How can a small protein grip a surface where nonpolar side chains lie among acidic and basic ones? Covering the former releases water, while covering the latter costs hydration unless a polar partner is supplied. This is the problem posed by a largely helical site on the HTH-type transcriptional regulator SarZ from Sulfolobaceae, and the candidate is an 89-residue minibinder. All structures and changes in binding here are a computer model's predictions, not experimental observations.

Target sequence: MLKNEEKVKVFSNIAKINRAMQRELNKRLDKIGLTYLDFLVLRALTEGQSTMVSLSRRFYVTQSAMTIAIDRLERNGLVKRERDKQDRRVIYVKITDEGIKIFQKAIEVYLQLAEEILNGIDTELIMETINNLEKILEKINSLKD

Starting binder: GKEEEARVKAAFDKEMDKLYNKYKAVEKVYDAVVAALKAAGNNDPELQAKADALEAILDSIIAIMAALLKAYMKYLGVGPKNFGGGDNQ

Co-folded model of the target and the binder:
Amino acid sequence: MLKNEEKVKVFSNIAKINRAMQRELNKRLDKIGLTYLDFLVLRALTEGQSTMVSLSRRFYVTQSAMTIAIDRLERNGLVKRERDKQDRRVIYVKITDEGIKIFQKAIEVYLQLAEEILNGIDTELIMETINNLEKILEKINSLKD
Amino acid sequence: GKEEEARVKAAFDKEMDKLYNKYKAVEKVYDAVVAALKAAGNNDPELQAKADALEAILDSIIAIMAALLKAYMKYLGVGPKNFGGGDNQ
């Protein structure tokens, strides 16, 4: 029977790992001129163009915060704005060739960081960890029904 | 293993570089046509048609680069929503 301390520690460790990972990733992405939000926006735009409103909702940021991010990305040549030819009130954000190349670099940064963190941990323990986290996630997702 | 992943990455990088270089070559022509169009007061139907055609080519190259990247991410086992926590559309 699991003690209350152990129940709490599972979720507190998940939260600490997530915050630490995001902090380290943001620090490394800064060296290639990206914030973590920039990375998420570029990832989304490789799937196709999006509106400013859609991006703000998807990433749970205010439209003003998204505007600041898109302005920075556009100044750096990584995205561009384009008005819909049929409804000029609609402004799409599209990824550029430079944006795809920098997002590719950001993926490499992420994978390199993951390798550094996991290096020296037994592969079987990592696989067990993945499986256990997936089970916990499935349990959480079932609560929504 | 790691040796296969290195070979696939090298092939992917090579193809991405070819697409990027092709984009840059077309972009130079596009920029020259746009500059000529501006010098003509944005009132030259032949230059406008050429600019429109070049823009479509540039857009298609971007779509191919994005598709190639998606295929590589799928090979790596890192689907488009695996990085930095999910977003659920």

Each mutant is made from, and compared with, the best design so far. Edits always refer to binder residues.

## Mutant 1

What does Y20→L in helix 1 do?

Result: Predicted binding is about the same. Tyrosine lies against target D97, E98 and K101 and hydrogen-bonds to E98, whereas leucine reaches only D97. The ring's extra contacts appear dispensable, although a new contact between binder N88 and target R58 may compensate. Y20 stays.

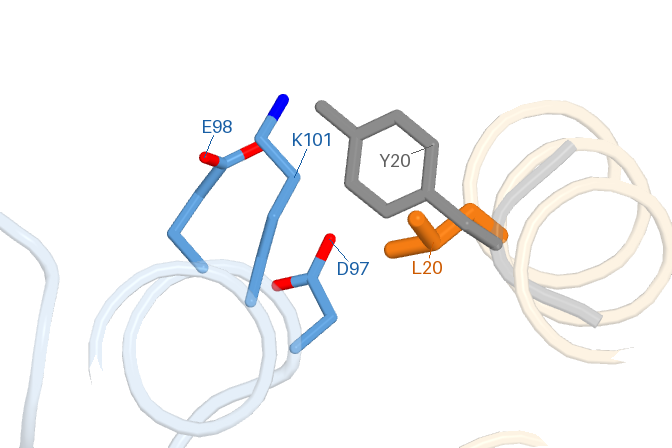
Y20→L, with the old side chain in gray, the new one in orange, and target D97, E98 and K101 in blue. The close-ups each come from a single predicted structure, whose polar contacts are dashed; the text counts only contacts that most of the models share.

## Mutant 2

How does K2→N, at the start of helix 1, fare?

Result: The calculation has no clear preference. Neither side chain makes lasting contact with the target. Binder K70 loses its hydrogen bond to the backbone of target T46 without evident cost. The edit is not kept.

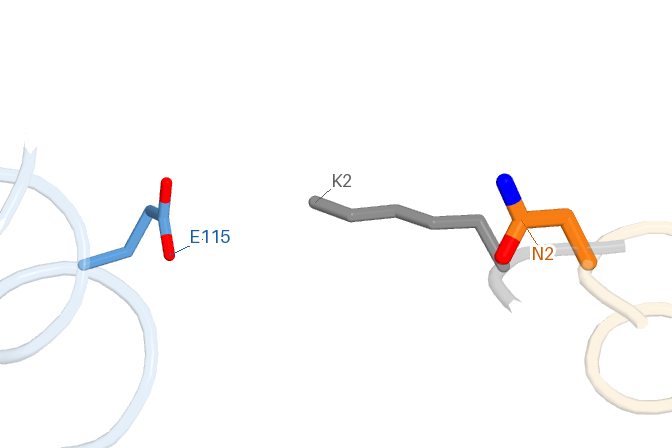
K2→N, shown with target E115.

## Mutant 3

What follows from I62→W in helix 2?

Result: Predicted affinity is essentially unchanged. Isoleucine touches target T96, D97 and I100. Tryptophan gives up D97, adds target K94 and I95, and hydrogen-bonds to the I95 backbone. There seems to be room for a large ring but no net reward, so I62 remains.

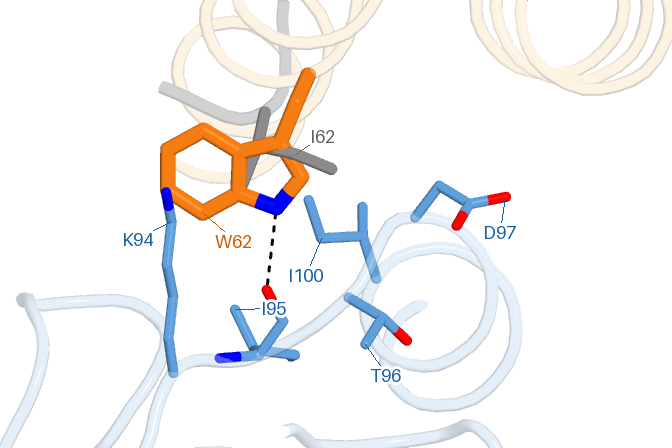
I62→W beside target K94, I95, T96, D97 and I100.

## Mutant 4

Does D87→E, in the binder's C-terminal loop, make a difference?

Result: The mutant ties in silico. Either acid forms salt bridges with target R43 and R58, and the longer glutamate also touches target F59. Reach does not appear limiting, and D87 stays.

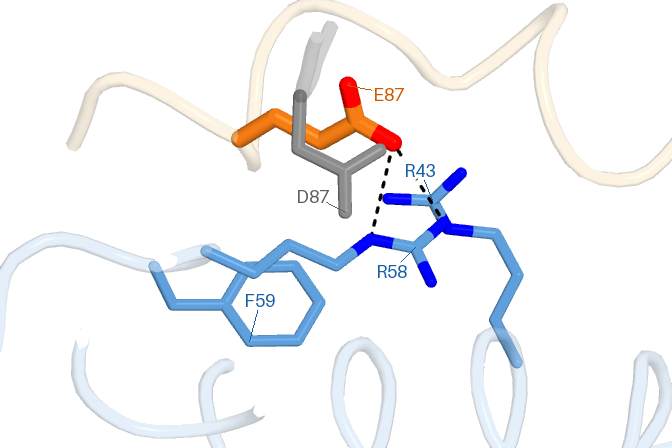
D87→E with target R43, R58 and F59.

## Mutant 5

What is the effect of Y23→H in helix 1?

Result: Predicted binding is stronger. Tyrosine merely rests against target D97, while histidine keeps that contact and adds a hydrogen bond. A well-placed ring NH probably suits the carboxylate better than aromatic contact alone. Binder L69 also meets target Q104. This becomes the best design so far.

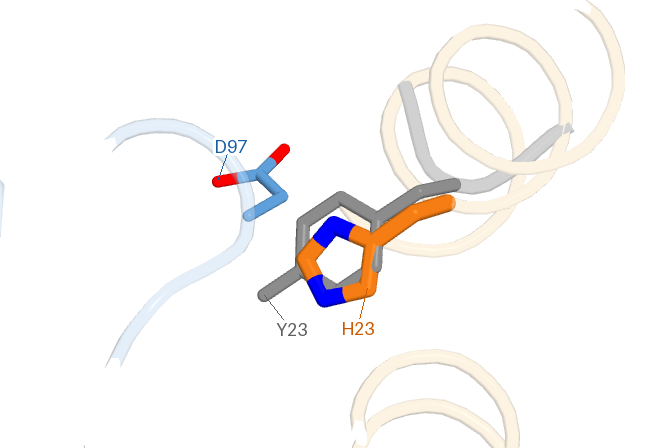
Y23→H next to target D97.

## Mutant 6

How does the charge reversal E55→K in helix 2 turn out?

Result: Predicted affinity increases. Glutamate places a negative charge near target E82, and lysine forms a salt bridge with it instead. Turning repulsion into attraction plausibly outweighs the new proximity to positive target K94 and the loss of binder L69's contact with target Q104. The edit is carried forward.

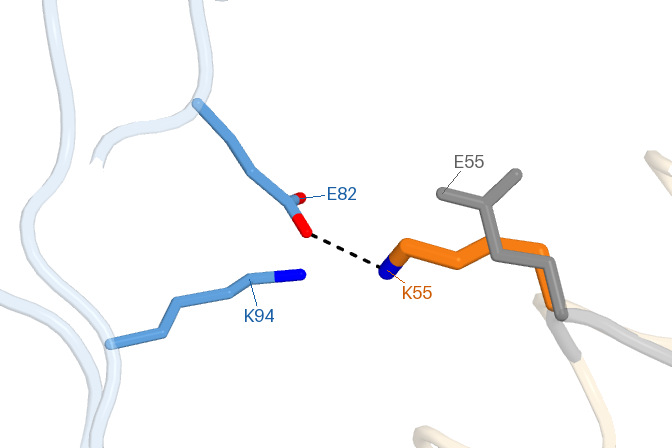
E55→K with target E82 and K94.

## Mutant 7

What happens with A67→K in helix 2?

Result: Predicted binding holds level. Neither alanine nor lysine engages the target consistently, so the added charge apparently has no partner. A67 is retained.

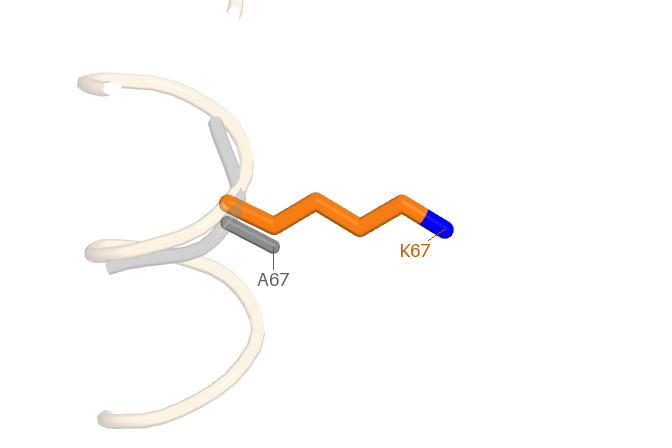
A67→K, with no target residue near enough to draw.

## Mutant 8

How does M65→L in helix 2 compare?

Result: The mutant underperforms in silico and is dropped. Both side chains touch target D97 and I100, but contacts change on binder helix 1. M16 leaves target I100, D17 loses its salt bridge to target K101, and Y20 switches its hydrogen bond from target E98 to the K101 backbone. Branched leucine may fit beside that helix less easily than flexible methionine.

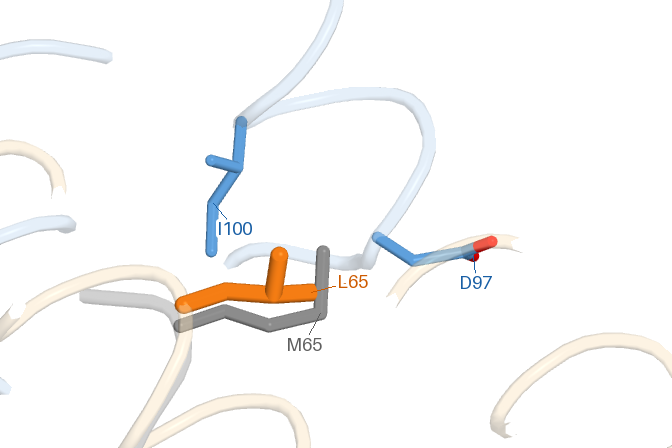
M65→L beside target D97 and I100.

## Mutant 9

What does I62→K in helix 2 do?

Result: Predicted affinity decreases sharply, and I62 stays. Lysine keeps isoleucine's contact with target T96, loses target D97, and reaches target I95, hydrogen-bonding to its backbone. Tryptophan makes a similar exchange without penalty, so the likelier cause is a charge partly stripped of water where a nonpolar group used to sit.

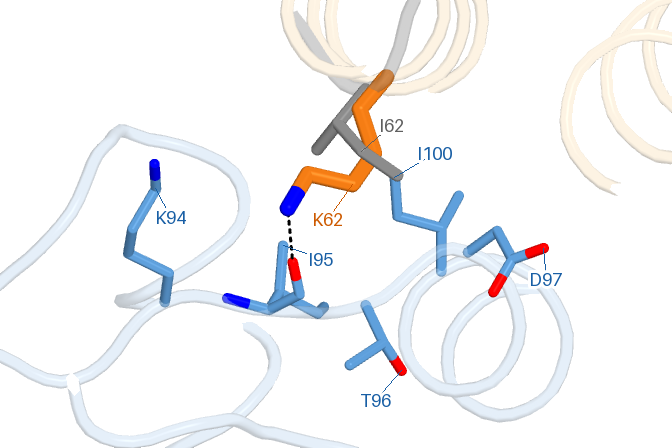
I62→K among target K94, I95, T96, D97 and I100.

## Mutant 10

What comes of F12→V/A66→L, in helices 1 and 2 respectively?

Result: The pair is favored by the calculation and joins the best design so far. Valine largely gives up phenylalanine's contact with target Q104, which binder L69 and Y72 now touch. At position 66, alanine only grazes target T46 and I100, whereas leucine settles against both and against I95. Filling this mostly nonpolar space is a plausible source of the gain, but neither edit is tested alone.

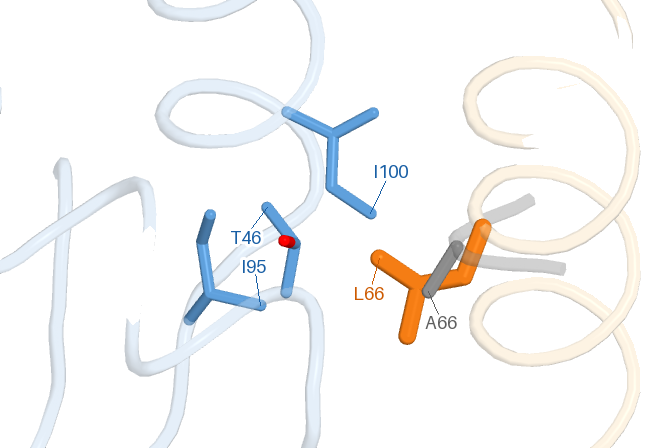
A66→L with target T46, I95 and I100.

## Mutant 11

How does D13→V/K70→M, in helices 1 and 2, fare?

Result: Predicted binding is much weaker, and both edits are discarded. Beforehand, binder D13 hydrogen-bonds to target Q104, despite lying near acidic E108, and binder K70 bonds to the backbone of target T46. The nonpolar replacements cannot supply those bonds, which may matter. However, the mutant cannot be placed reliably on the target, and neither edit can be singled out.

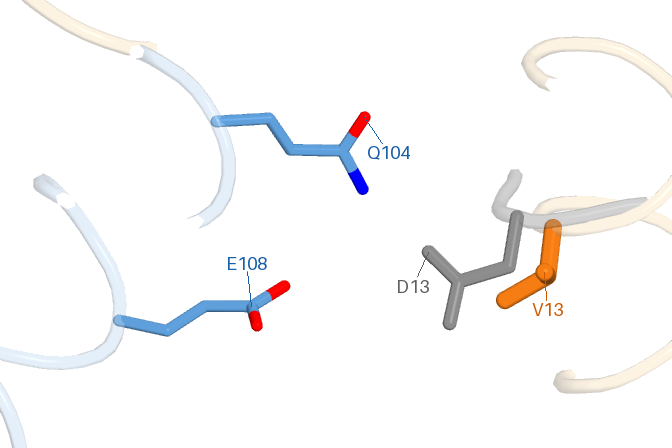
D13→V laid onto the earlier design's pose, with target Q104 and E108.

## Mutant 12

What is the effect of Y20→H/G79→S, in helix 1 and the loop?

Result: Predicted affinity hardly moves. Histidine hydrogen-bonds to target D97 as well as E98 and still lies against K101, apparently an even trade for tyrosine. Neither glycine nor serine at binder position 79 holds a target contact. The pair is not kept.

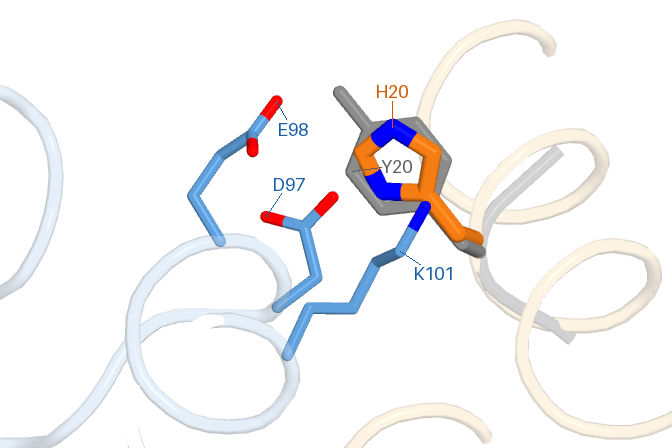
Y20→H with target D97, E98 and K101.

## Mutant 13

What follows from M73→W in helix 2?

Result: The calculation disfavors it, so M73 stays. Both residues lie on target F103 and I107. With tryptophan, binder L69 trades target T46 for I107, and binder Y72 loses target Q104. The rigid ring may disturb its neighbors without reaching any new partner itself.

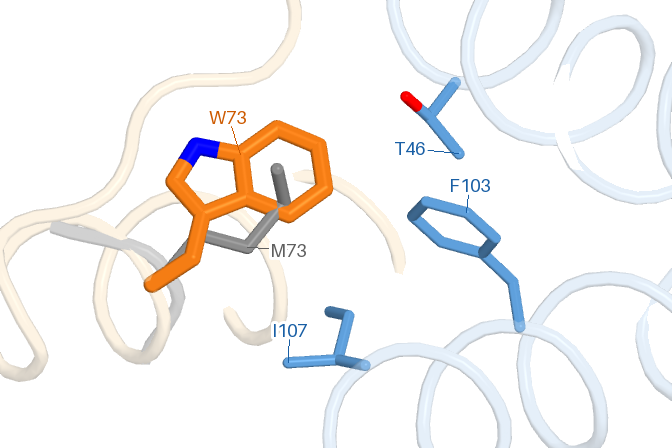
M73→W near target T46, F103 and I107.

## Mutant 14

How does Y20→F/G84→P, in helix 1 and the loop, compare?

Result: It performs about equally in silico and is set aside. Phenylalanine preserves tyrosine's packing but lacks the hydroxyl that bonds to target E98. Glycine only brushes target Y36 and R43, while proline rests on target Y110. That gain may offset lost polar links from binder F83 and D87 to target R43, and from binder N88 to target R58.

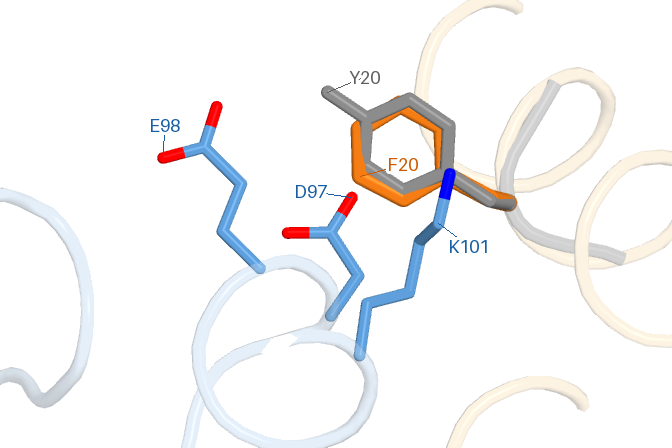
Y20→F beside target D97, E98 and K101.

## Mutant 15

What happens with D17→S/E27→D, both in helix 1?

Result: The pair is strongly disfavored by the calculation and is dropped. Binder D17 forms a salt bridge with target K101 that serine cannot reproduce, while the other edit shortens an acid near target D97 without removing its charge. The missing bridge is a reasonable suspect, but the edits are not separated and the model offers no dependable bound structure.

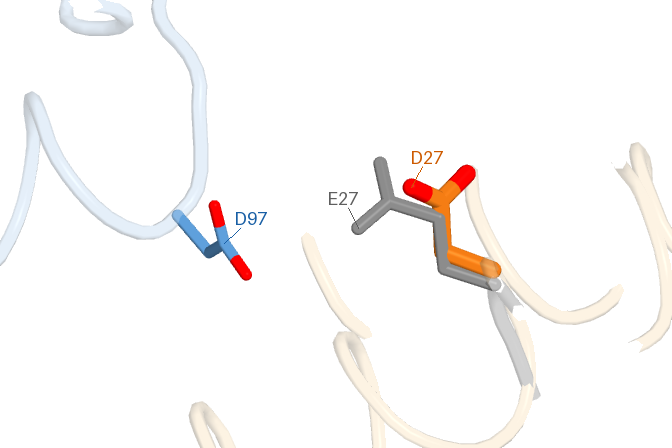
E27→D superimposed on the earlier design's pose, with target D97.

## Mutant 16

What does K9→N in helix 1 do?

Result: Predicted binding is far weaker, so K9 stays. Lysine lies along target E108 and forms a salt bridge with it, whereas short, neutral asparagine finds no stable partner. In the binder's loop, F83 and N88 also lose backbone hydrogen bonds to target R43 and R58, respectively, suggesting that the lysine helps seat the whole binder.

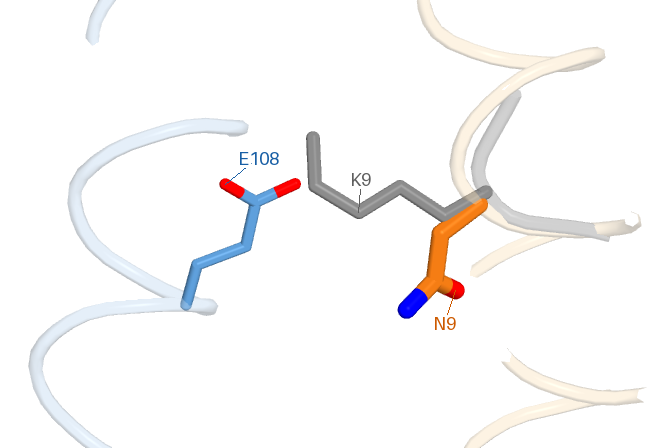
K9→N with target E108.

## Mutant 17

How does K9→H fare at the same position?

Result: Predicted affinity decreases, and the edit is not kept. Histidine still touches target E108 but replaces the salt bridge with a hydrogen bond. Binder M73 and L76 lose target F103 and L111, respectively. The milder penalty than with asparagine suggests that a hydrogen bond recovers part of what the charge pair provides.

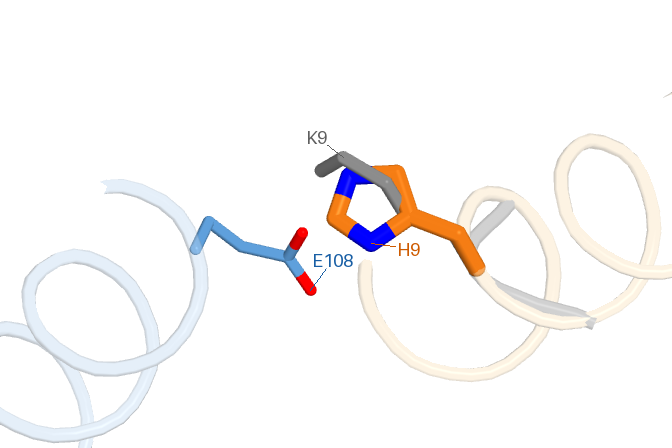
K9→H next to target E108.

## What the target wants

The best design overall is mutant 10, which carries F12→V/Y23→H/E55→K/A66→L and far outperforms the starting binder in silico.

Final sequence: GKEEEARVKAAVDKEMDKLYNKHKAVEKVYDAVVAALKAAGNNDPELQAKADALKAILDSIIAIMLALLKAYMKYLGVGPKNFGGGDNQ

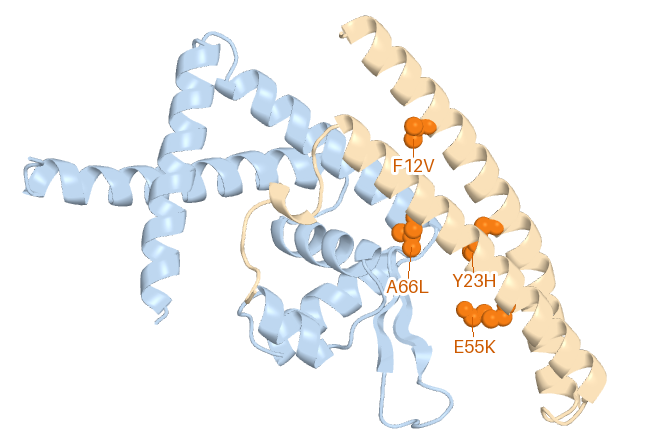
The final complex, with the target in pale blue, the binder in pale orange, and side chains that differ from the start as orange spheres.

The predictions favor polar partners matched to the target's charges: lysine at binder position 9 for target E108, lysine at 55 for target E82, and a hydrogen-bonding histidine at 23 for target D97. Binder D17, facing target K101, and the hydrogen-bonding D13 and K70 seem prudent to keep, though the evidence comes from paired edits without reliable structures, and K70's bond disappears harmlessly in other mutants.

Along helix 2, the calculation favors nonpolar side chains of suitable shape. Binder position 62 accepts isoleucine or tryptophan near target I100. Methionine is preferred to leucine at 65, and to tryptophan at 73, where it covers target F103 and I107. Leucine at 66, against target T46, I95 and I100, is favored together with valine at 12.

In the modelled loop, binder F83 lies among target F39, R43, I107 and Y110, although no edit tests it, and either acid at 87 pairs with target R43 and R58. Binder position 20 tolerates varied side chains, and the edits at 2 and 67, which lack target partners, bring no predicted gain. The predictions chiefly argue against removing the positive charge at 9, introducing one at 62, leaving an acid at 55, and assuming that any nonpolar side chain can stand in for another.